Engineer: The target is the phosphocarrier protein HPr from Blastopirellula marina: MGGGRRRTYRRIDSAPRRLNRNLSVGEMTHQHATRRIVIKNQQGLHARPADAFVKLANQFQANVEIERDTLRVSGKSILDLLTLVAEQGVQLTIIADGPDAEAAADALAALVDTFVEEDEQPDTQPD

The starting nanobody, numbered sequentially along its chain, is: QVQLQESGGGLVQPGGSLRLSCAASGSVFRIFFMGWYRQVPGKERELVATINRGGRSFFADSARGRFTISRGNAKNTVYLQMNNLKPEDTAVYYCWSFTLSWESYNTWGQGTQVTVSS

A model of the two together, with the target as the first chain:
Amino acid sequence: MGGGRRRTYRRIDSAPRRLNRNLSVGEMTHQHATRRIVIKNQQGLHARPADAFVKLANQFQANVEIERDTLRVSGKSILDLLTLVAEQGVQLTIIADGPDAEAAADALAALVDTFVEEDEQPDTQPD
Amino acid sequence: QVQLQESGGGLVQPGGSLRLSCAASGSVFRIFFMGWYRQVPGKERELVATINRGGRSFFADSARGRFTISRGNAKNTVYLQMNNLKPEDTAVYYCWSFTLSWESYNTWGQGTQVTVSS
């Protein structure tokens, strides 16, 4: 992440998106959203909750990244998420950019809050 | 499995209102989110609004301030109230659900047409 990079360009007050991407003359909606979350479930961000996270993230057009300390990975890749080794208590930041970024960040943060309940439901629950 | 059925679409003049409904059936207890997407021919499907199990909702910028999303009493039906409609809102609107299940995360309805035209 370089310090000289322009995320907003010389647009009004929000800026970042239109001039640096697919050119569009009409209005373009573009959101940037972040959510700080804490992994609260005992087993952490293991394969099952990571899969749910990826499946939800892929429903949004926004780019989604997850940051732990200096490591930033794609929130739409289960292998990337698992590399975070996010155990109980780990703080993460959800970073979303795109036309539905606020909805994406909110939905994903809400999903993370359910991970405590998921650990409490045994795998024997029938489909 | 979850099945979704939309209704309420139609033709309306600019500035008008419509209320869309989505009824869910089947394994509805597994639904974590429900919401609405829309698609204009030739473009990607885009989010309009979501509502989670606890009733918290979120909106894409294009819908903010004009649309509201709510659940029915049994939580198996979701409504999208669309006010101050503009021609740009013309699209097929799809109900969507997300479940916490290894076998099936996403379910889509068949869509209902909304046309905003003079």
């Amino acid at each position: 992440m370089g310090g000289g990079r322009r995320r907003t360009y010389r647009r009004i007050d929000s800026a970042p998106r239109r001039l640096n991407r697919n050119l569009s003359v009409g209005e373009m909606t573009h959101q940037h959203a972040t959510r700080r979350i804490v992994i609260k479930n005992q087993q952490g961000l293991h394969a099952r909750p990571a899969d749910a996270f990826v499946k939800l993230a892929n429903q949004f057009q926004a780019n989604v990244e997850i940051e732990r300390d200096t490591l930033r990975v794609s929130g739409k890749s289960i292998l990337d998420l698992l590399t975070l080794v996010a155990e109980q208590g780990v703080q993460l930041t959800i970073i979303a950019d795109g036309p539905d970024a606020e909805a994406a960040a909110d939905a994903l943060a809400a999903l993370v809050d359910t991970f405590v309940e998921e650990d409490e439901q045994p795998d024997t629950q029938p489909d | 499995q979850v099945q979704l059925q939309e209704s309420g679409g139609g033709l309306v003049q600019p500035g008008g209102s419509l209320r869309l409904s989505c009824a869910a059936s089947g394994s509805v207890f597994r639904i974590f989110f429900m919401g609405w997407y829309r698609q204009v021919p030739g473009k990607e499907r885009e989010l309009v609004a979501t509502i989670n199990r606890g009733g918290r909702s979120f909106f894409a910028d294009s819908a903010r301030g004009r649309f509201t999303i709510s659940r029915g009493n049994a939580k198996n039906t979701v409504y999208l109230q669309m006010n101050n409609l503009k021609p740009e809102d013309t699209a097929v609107y799809y109900c969507w659900s997300f479940t916490l299940s290894w076998e099936s995360y996403n379910t889509w309805g068949q869509g209902t047409q909304v046309t905003v035209s003079s």

Analyst: Every structure and every effect on binding discussed here comes from a computer prediction, and none is measured.

Engineer: What does F33D do in the nanobody's CDR1?

Analyst: It is strongly disfavored by the calculation. Phe33 rests against the target's helical residues Leu56 and Ala107, whereas with aspartate the model cannot place the binder reliably. A charge on this nonpolar patch would probably lose water without finding a partner. The starting design remains the running best.

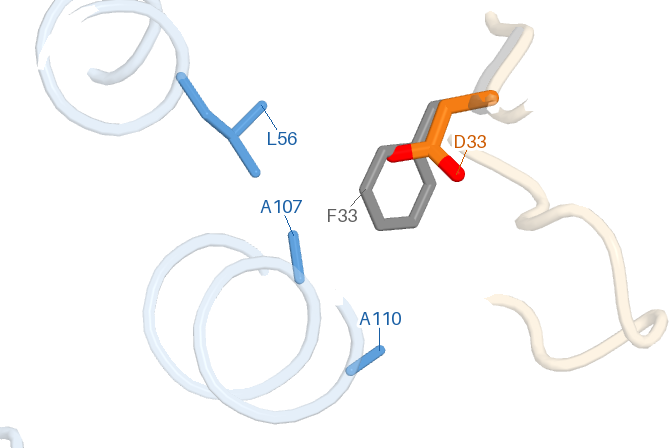
F33D laid onto the earlier pose near target Leu56, Ala107 and Ala110, with the old side chain gray, the new one orange and target residues blue. These views use one predicted model apiece and draw its polar contacts as dashes; the text counts only contacts that most of the models share.

Engineer: What about R30G/F32A, in the same loop?

Analyst: The calculation is indifferent to the pair, so it is not kept. Arg30 gives up a salt bridge to the target's terminal Asp127, Phe32 gives up packing against Ala110, Leu111 and Thr114, and neither replacement makes a lasting contact. The binder's Leu100 settles against target Leu111, which may compensate.

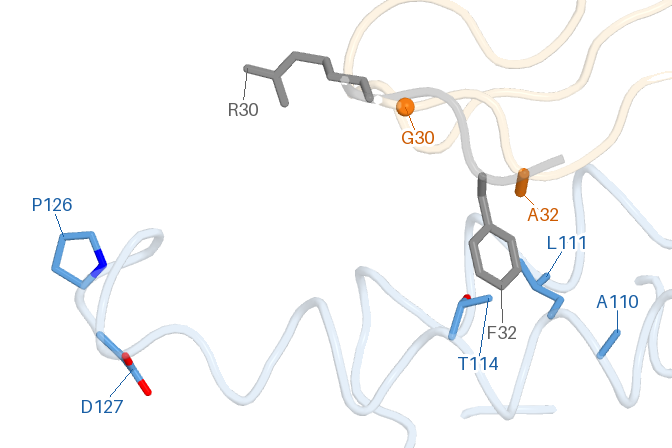
R30G/F32A with target Ala110, Leu111, Thr114, Pro126 and Asp127.

Engineer: And F29Y, also in CDR1?

Analyst: It is neither favored nor disfavored. Either ring only grazes Gln125 in the target's tail, so the added hydroxyl seems to have little to do. A backbone hydrogen bond appears between binder Arg45 and target Gln61 without a net benefit, and Phe29 stays.

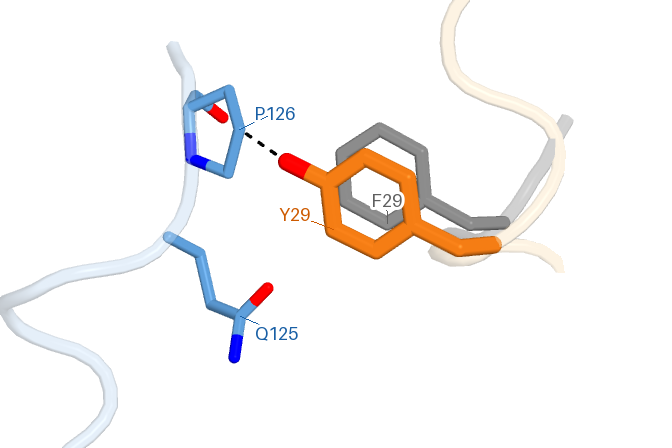
F29Y with target Gln125 and Pro126.

Engineer: How does L100V fare in CDR3?

Analyst: The prediction is essentially unchanged. Leucine brushes the target's Leu111 and Thr114, and the shorter valine brushes Leu111 and Glu118. With such light contact, there is probably little to lose by trimming the side chain. We keep leucine.

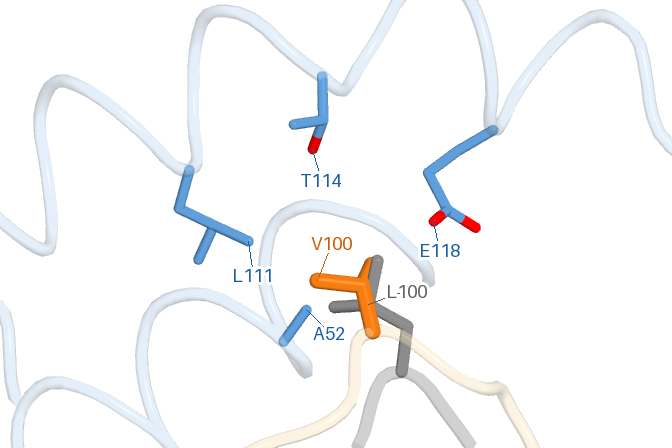
L100V with target Ala52, Leu111, Thr114 and Glu118.

Engineer: What happens with N106Y, further along CDR3?

Analyst: The calculation disfavors it heavily. Asn106 lies against the target's helical Gln59, and tyrosine leaves the complex without a dependable predicted arrangement. A large ring may be hard to accommodate where a compact amide sits, so the mutation is dropped.

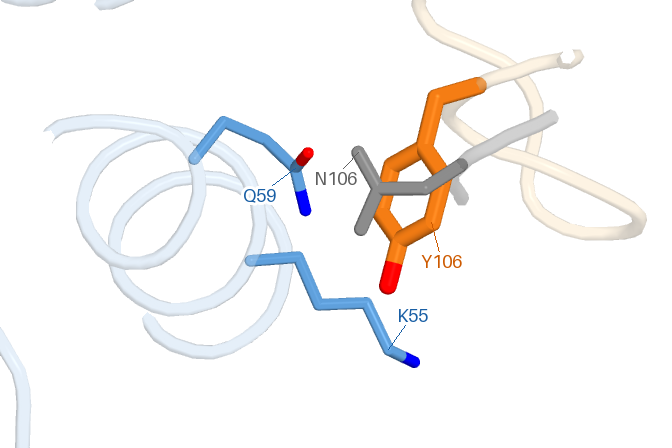
N106Y with target Lys55 and Gln59.

Engineer: What does F58Y change in CDR2?

Analyst: It comes out level with the running best and is not adopted. Phe58 covers Glu102, Ala103 and Asp106 on a target helix, and tyrosine retains the latter two. Elsewhere, binder Glu44 gains a hydrogen bond to target Gln61, while binder Asp61 and Trp102 lose contact with target Thr29 and Arg48, respectively. Either aromatic ring appears to serve.

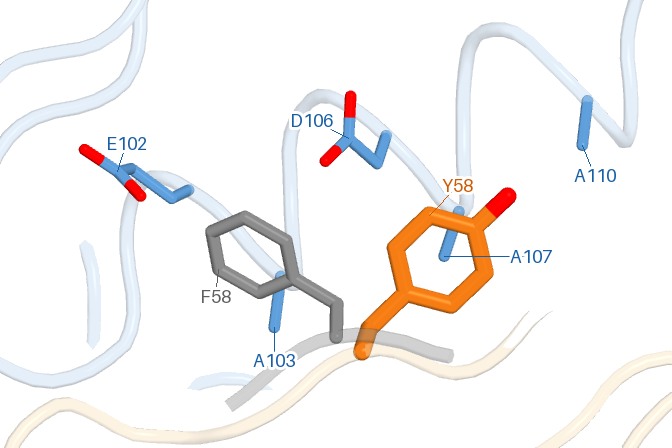
F58Y with target Glu102, Ala103, Asp106, Ala107 and Ala110.

Engineer: Does the charge reversal E103R in CDR3 matter?

Analyst: The calculation shows no real preference, so Glu103 stays. It sits near the like charge of target Asp127, and arginine removes that pairing but makes only glancing contact. A chain end is often mobile and surrounded by water, which could explain why charge counts for little here.

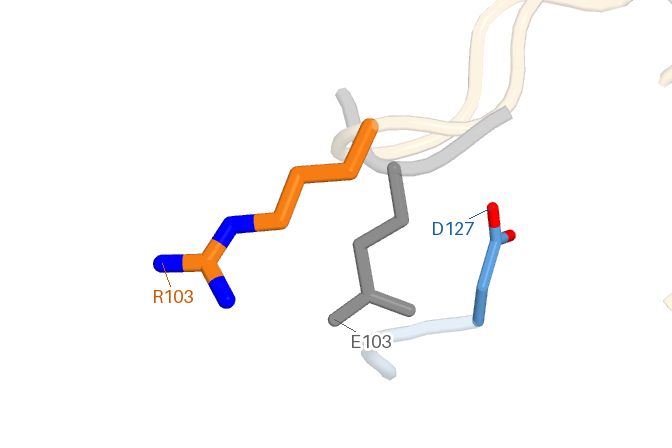
E103R with target Asp127.

Engineer: And R56N in CDR2?

Analyst: This variant is also neutral in the calculation. Arg56 forms a salt bridge with target Asp106, while asparagine has no persistent partner. The bridge seems dispensable, perhaps because water competes well for both charges. The starting design is still the running best.

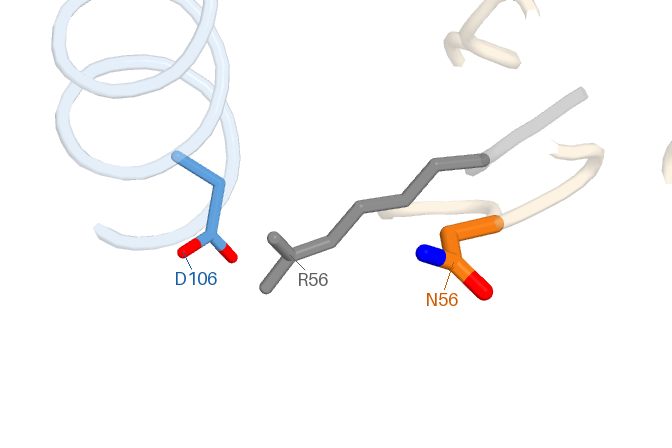
R56N with target Asp106.

Engineer: What comes of S101G/S104A in CDR3?

Analyst: The pair is favored by the calculation and becomes the running best. Neither serine holds a stable contact. Now Gly101 skims target Glu118, while Ala104 nestles against target Ala52 and makes a backbone hydrogen bond to Lys55.

The binder also repositions. Its Phe98 and Leu100 meet target Leu111, and its Tyr105 loses a hydrogen bond to Asp51 and packing against Ala52 and Lys55. Glycine's flexibility and alanine's small nonpolar surface may help the loop settle, but this variant cannot divide the credit between them.

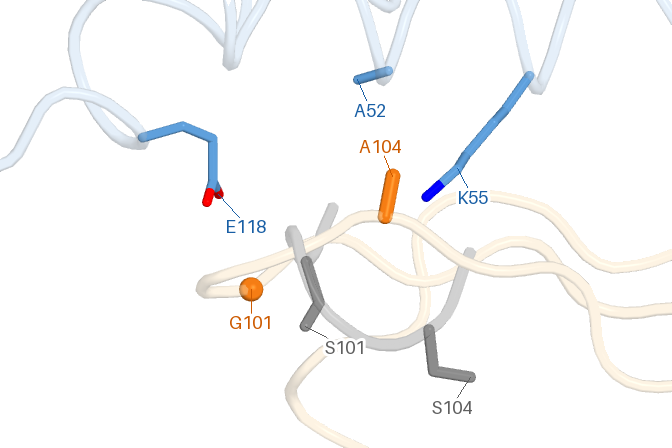
S101G/S104A with target Ala52, Lys55 and Glu118, the old binder laid onto the new pose.

Engineer: On that background, what does L100I do?

Analyst: It makes no appreciable difference to the prediction and is left out. Leu100 now lies against target Leu111 and Thr114, and isoleucine keeps only Thr114, while binder Trp102 picks up target Pro126. Together with the valine result, this suggests that the position tolerates several aliphatic shapes.

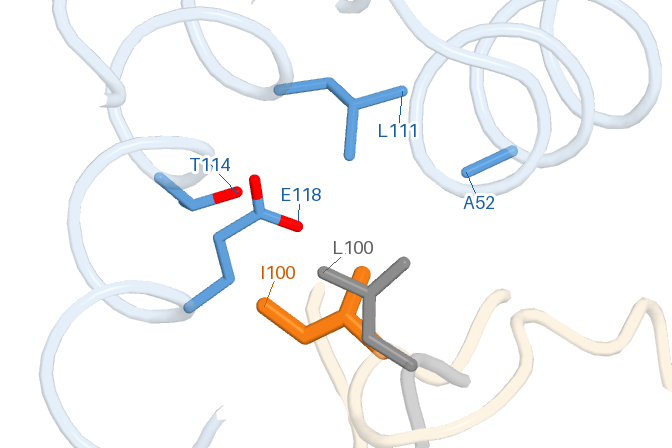
L100I with target Ala52, Leu111, Thr114 and Glu118.

Engineer: How about A104T?

Analyst: Threonine is disfavored by the calculation, so Ala104 stays. It preserves both the contact with target Ala52 and the backbone hydrogen bond to Lys55, but binder Phe98 comes away from target Leu111. The branched side chain may nudge the loop, or a hydroxyl may suit this spot poorly, which would also fit the earlier serine.

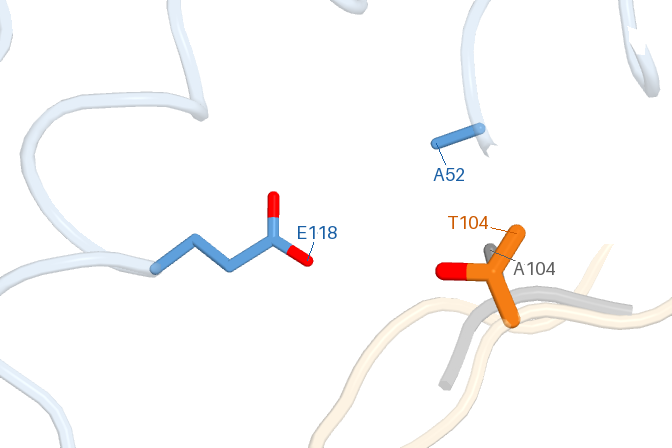
A104T with target Ala52 and Glu118, the old binder laid onto the new pose.

Engineer: What is the result for N52S in CDR2?

Analyst: The calculation favors it, and it joins the running best. Neither asparagine nor serine keeps up a contact with the target, so local contacts do not explain the gain. Binder Arg30 acquires a salt bridge to target Glu118, and any link to the mutation is presumably indirect.

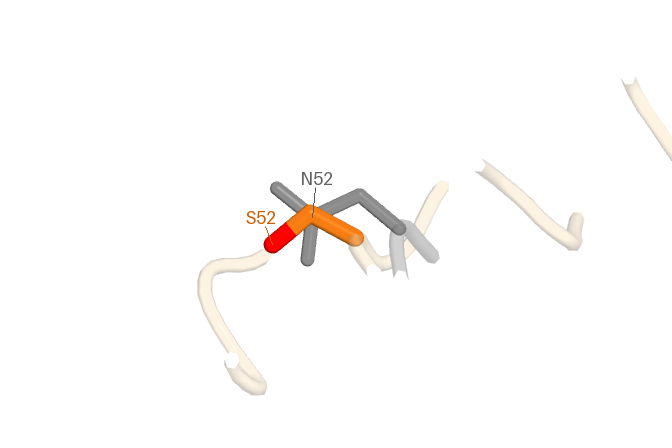
N52S, with no target residue close enough to be drawn.

Engineer: What about F98L in CDR3?

Analyst: It is sharply disfavored by the calculation. Phe98 spans the target's Lys55, Leu56 and Leu111, and with leucine no trustworthy binding geometry emerges. Being hydrophobic is apparently not enough: the broad ring may be needed to cover both target leucines and the lysine's carbon chain. Phe98 is retained.

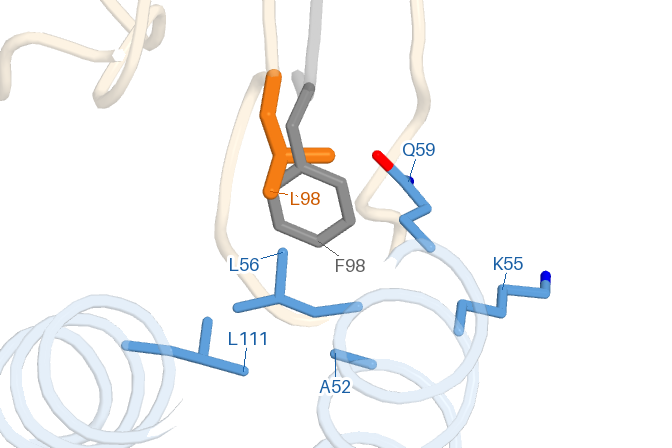
F98L with target Ala52, Lys55, Leu56, Gln59 and Leu111.

Engineer: And the same substitution in CDR1, F33L?

Analyst: This one is strongly favored by the calculation and gives a new running best. Phenylalanine presses against target Leu56 and Ala107, whereas leucine touches them and Phe60 only lightly. Binder Phe58 gains contact with target Glu102, although binder Phe98 leaves Leu111 and Asn106 loses a hydrogen bond to the backbone of Lys55.

The contacts alone do not account for so large a gain. Leucine may let the surfaces seat more comfortably while staying nonpolar, unlike aspartate.

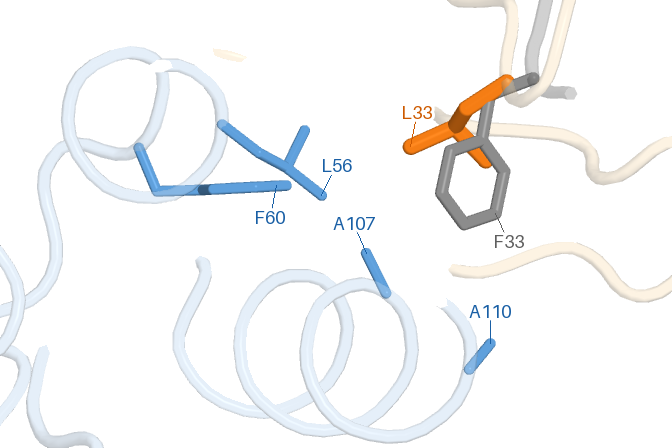
F33L with target Leu56, Phe60, Ala107 and Ala110.

Engineer: How does W96Y/F98G in CDR3 compare with that design?

Analyst: The calculation disfavors it by a wide margin, and both mutations are discarded. Trp96 lies over target Leu56 and Gln59, and Phe98 over Ala52, Lys55 and Leu56. With one ring shrunk and the other removed, the model finds no convincing docking. Given F98L, losing Phe98 could be enough, so the effect of Tyr96 alone remains unknown.

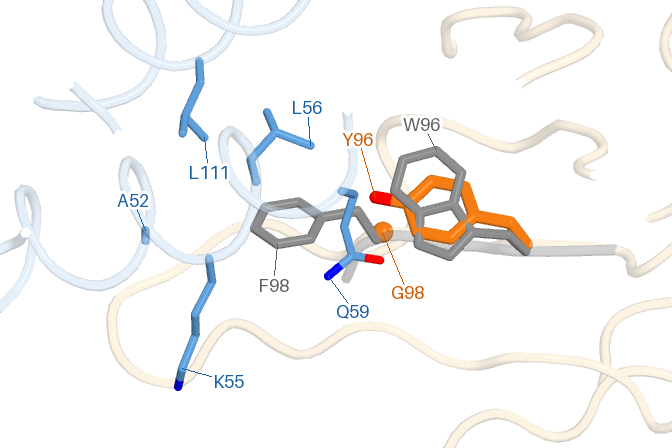
W96Y/F98G laid onto the earlier pose, with target Ala52, Lys55, Leu56, Gln59 and Leu111.

Engineer: What does N106Y do on the current running best?

Analyst: It is disfavored again, though less severely. This time tyrosine lies against target Gln59 as asparagine does, and binder Trp96 gains a hydrogen bond to that glutamine. However, binder Gly101 loses its backbone hydrogen bond to target Arg48. The bulky ring may disturb the loop in both backgrounds, and Asn106 stays.

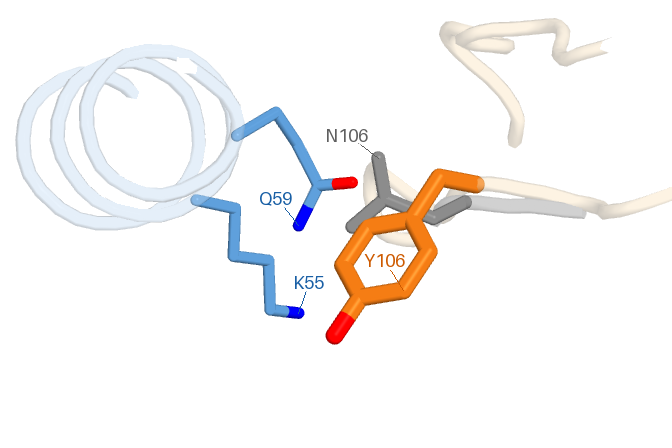
N106Y with target Lys55 and Gln59.

Engineer: And L33G?

Analyst: Glycine is strongly disfavored by the calculation and is not kept. Leucine's light contacts with target Leu56, Phe60 and Ala107 vanish, and the binder moves. Its Trp102 meets target Arg48, while its Arg30 loses the salt bridge to Glu118. Removing the side chain probably leaves a gap or loosens the loop, so smaller helps here only up to a point.

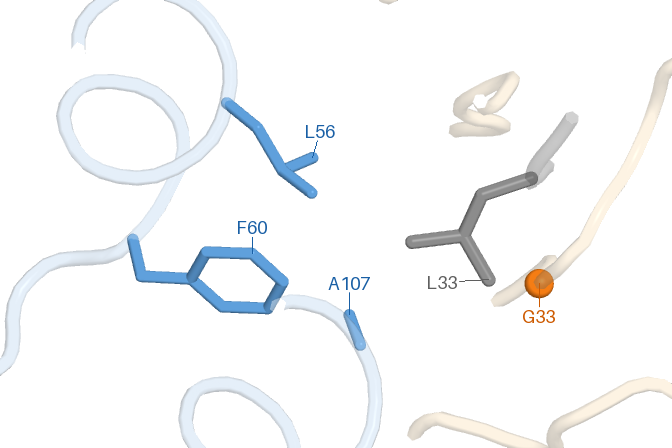
L33G with target Leu56, Phe60 and Ala107.

Engineer: Which design comes out best overall?

Analyst: The one carrying F33L/N52S/S101G/S104A, which the calculation strongly favors over the start and models with a confident interface. Its sequence is: QVQLQESGGGLVQPGGSLRLSCAASGSVFRIFLMGWYRQVPGKERELVATISRGGRSFFADSARGRFTISRGNAKNTVYLQMNNLKPEDTAVYYCWSFTLGWEAYNTWGQGTQVTVSS

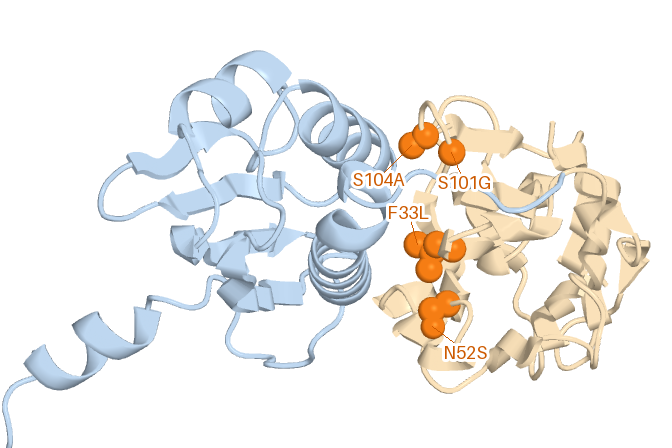
The whole final complex, with the target pale blue, the binder pale orange and side chains that differ from the start as orange spheres.

Engineer: So what does this target want from a binder?

Analyst: The predictions favor nonpolar cover of the target's helical face around Ala52, Lys55, Leu56 and Gln59. On the binder, that means an aromatic ring at 98 alongside Trp96, and a medium-sized aliphatic residue at 33, where leucine does best of those tried. They also favor Gly101 together with Ala104, a compact Asn106 against target Gln59, and Ser52, whose benefit is unexplained.

Around that core, binder Phe32 and Phe58 lie along the target helix running from Glu102 to Thr114. Framework residues Tyr37, Leu47, Asp61 and Arg64 add modelled contacts but are untested. Position 58 accepts tyrosine and 100 accepts other aliphatic residues. In the starting background, the charges at 56 and 103 matter little, as does losing the side chains at 30 and 32 together.

The predictions argue against aspartate or glycine at 33, loss of the ring at 98, threonine at 104 and tyrosine at 106. Overall, they respond more to side-chain size and fit in the core than to charge pairing at its edges.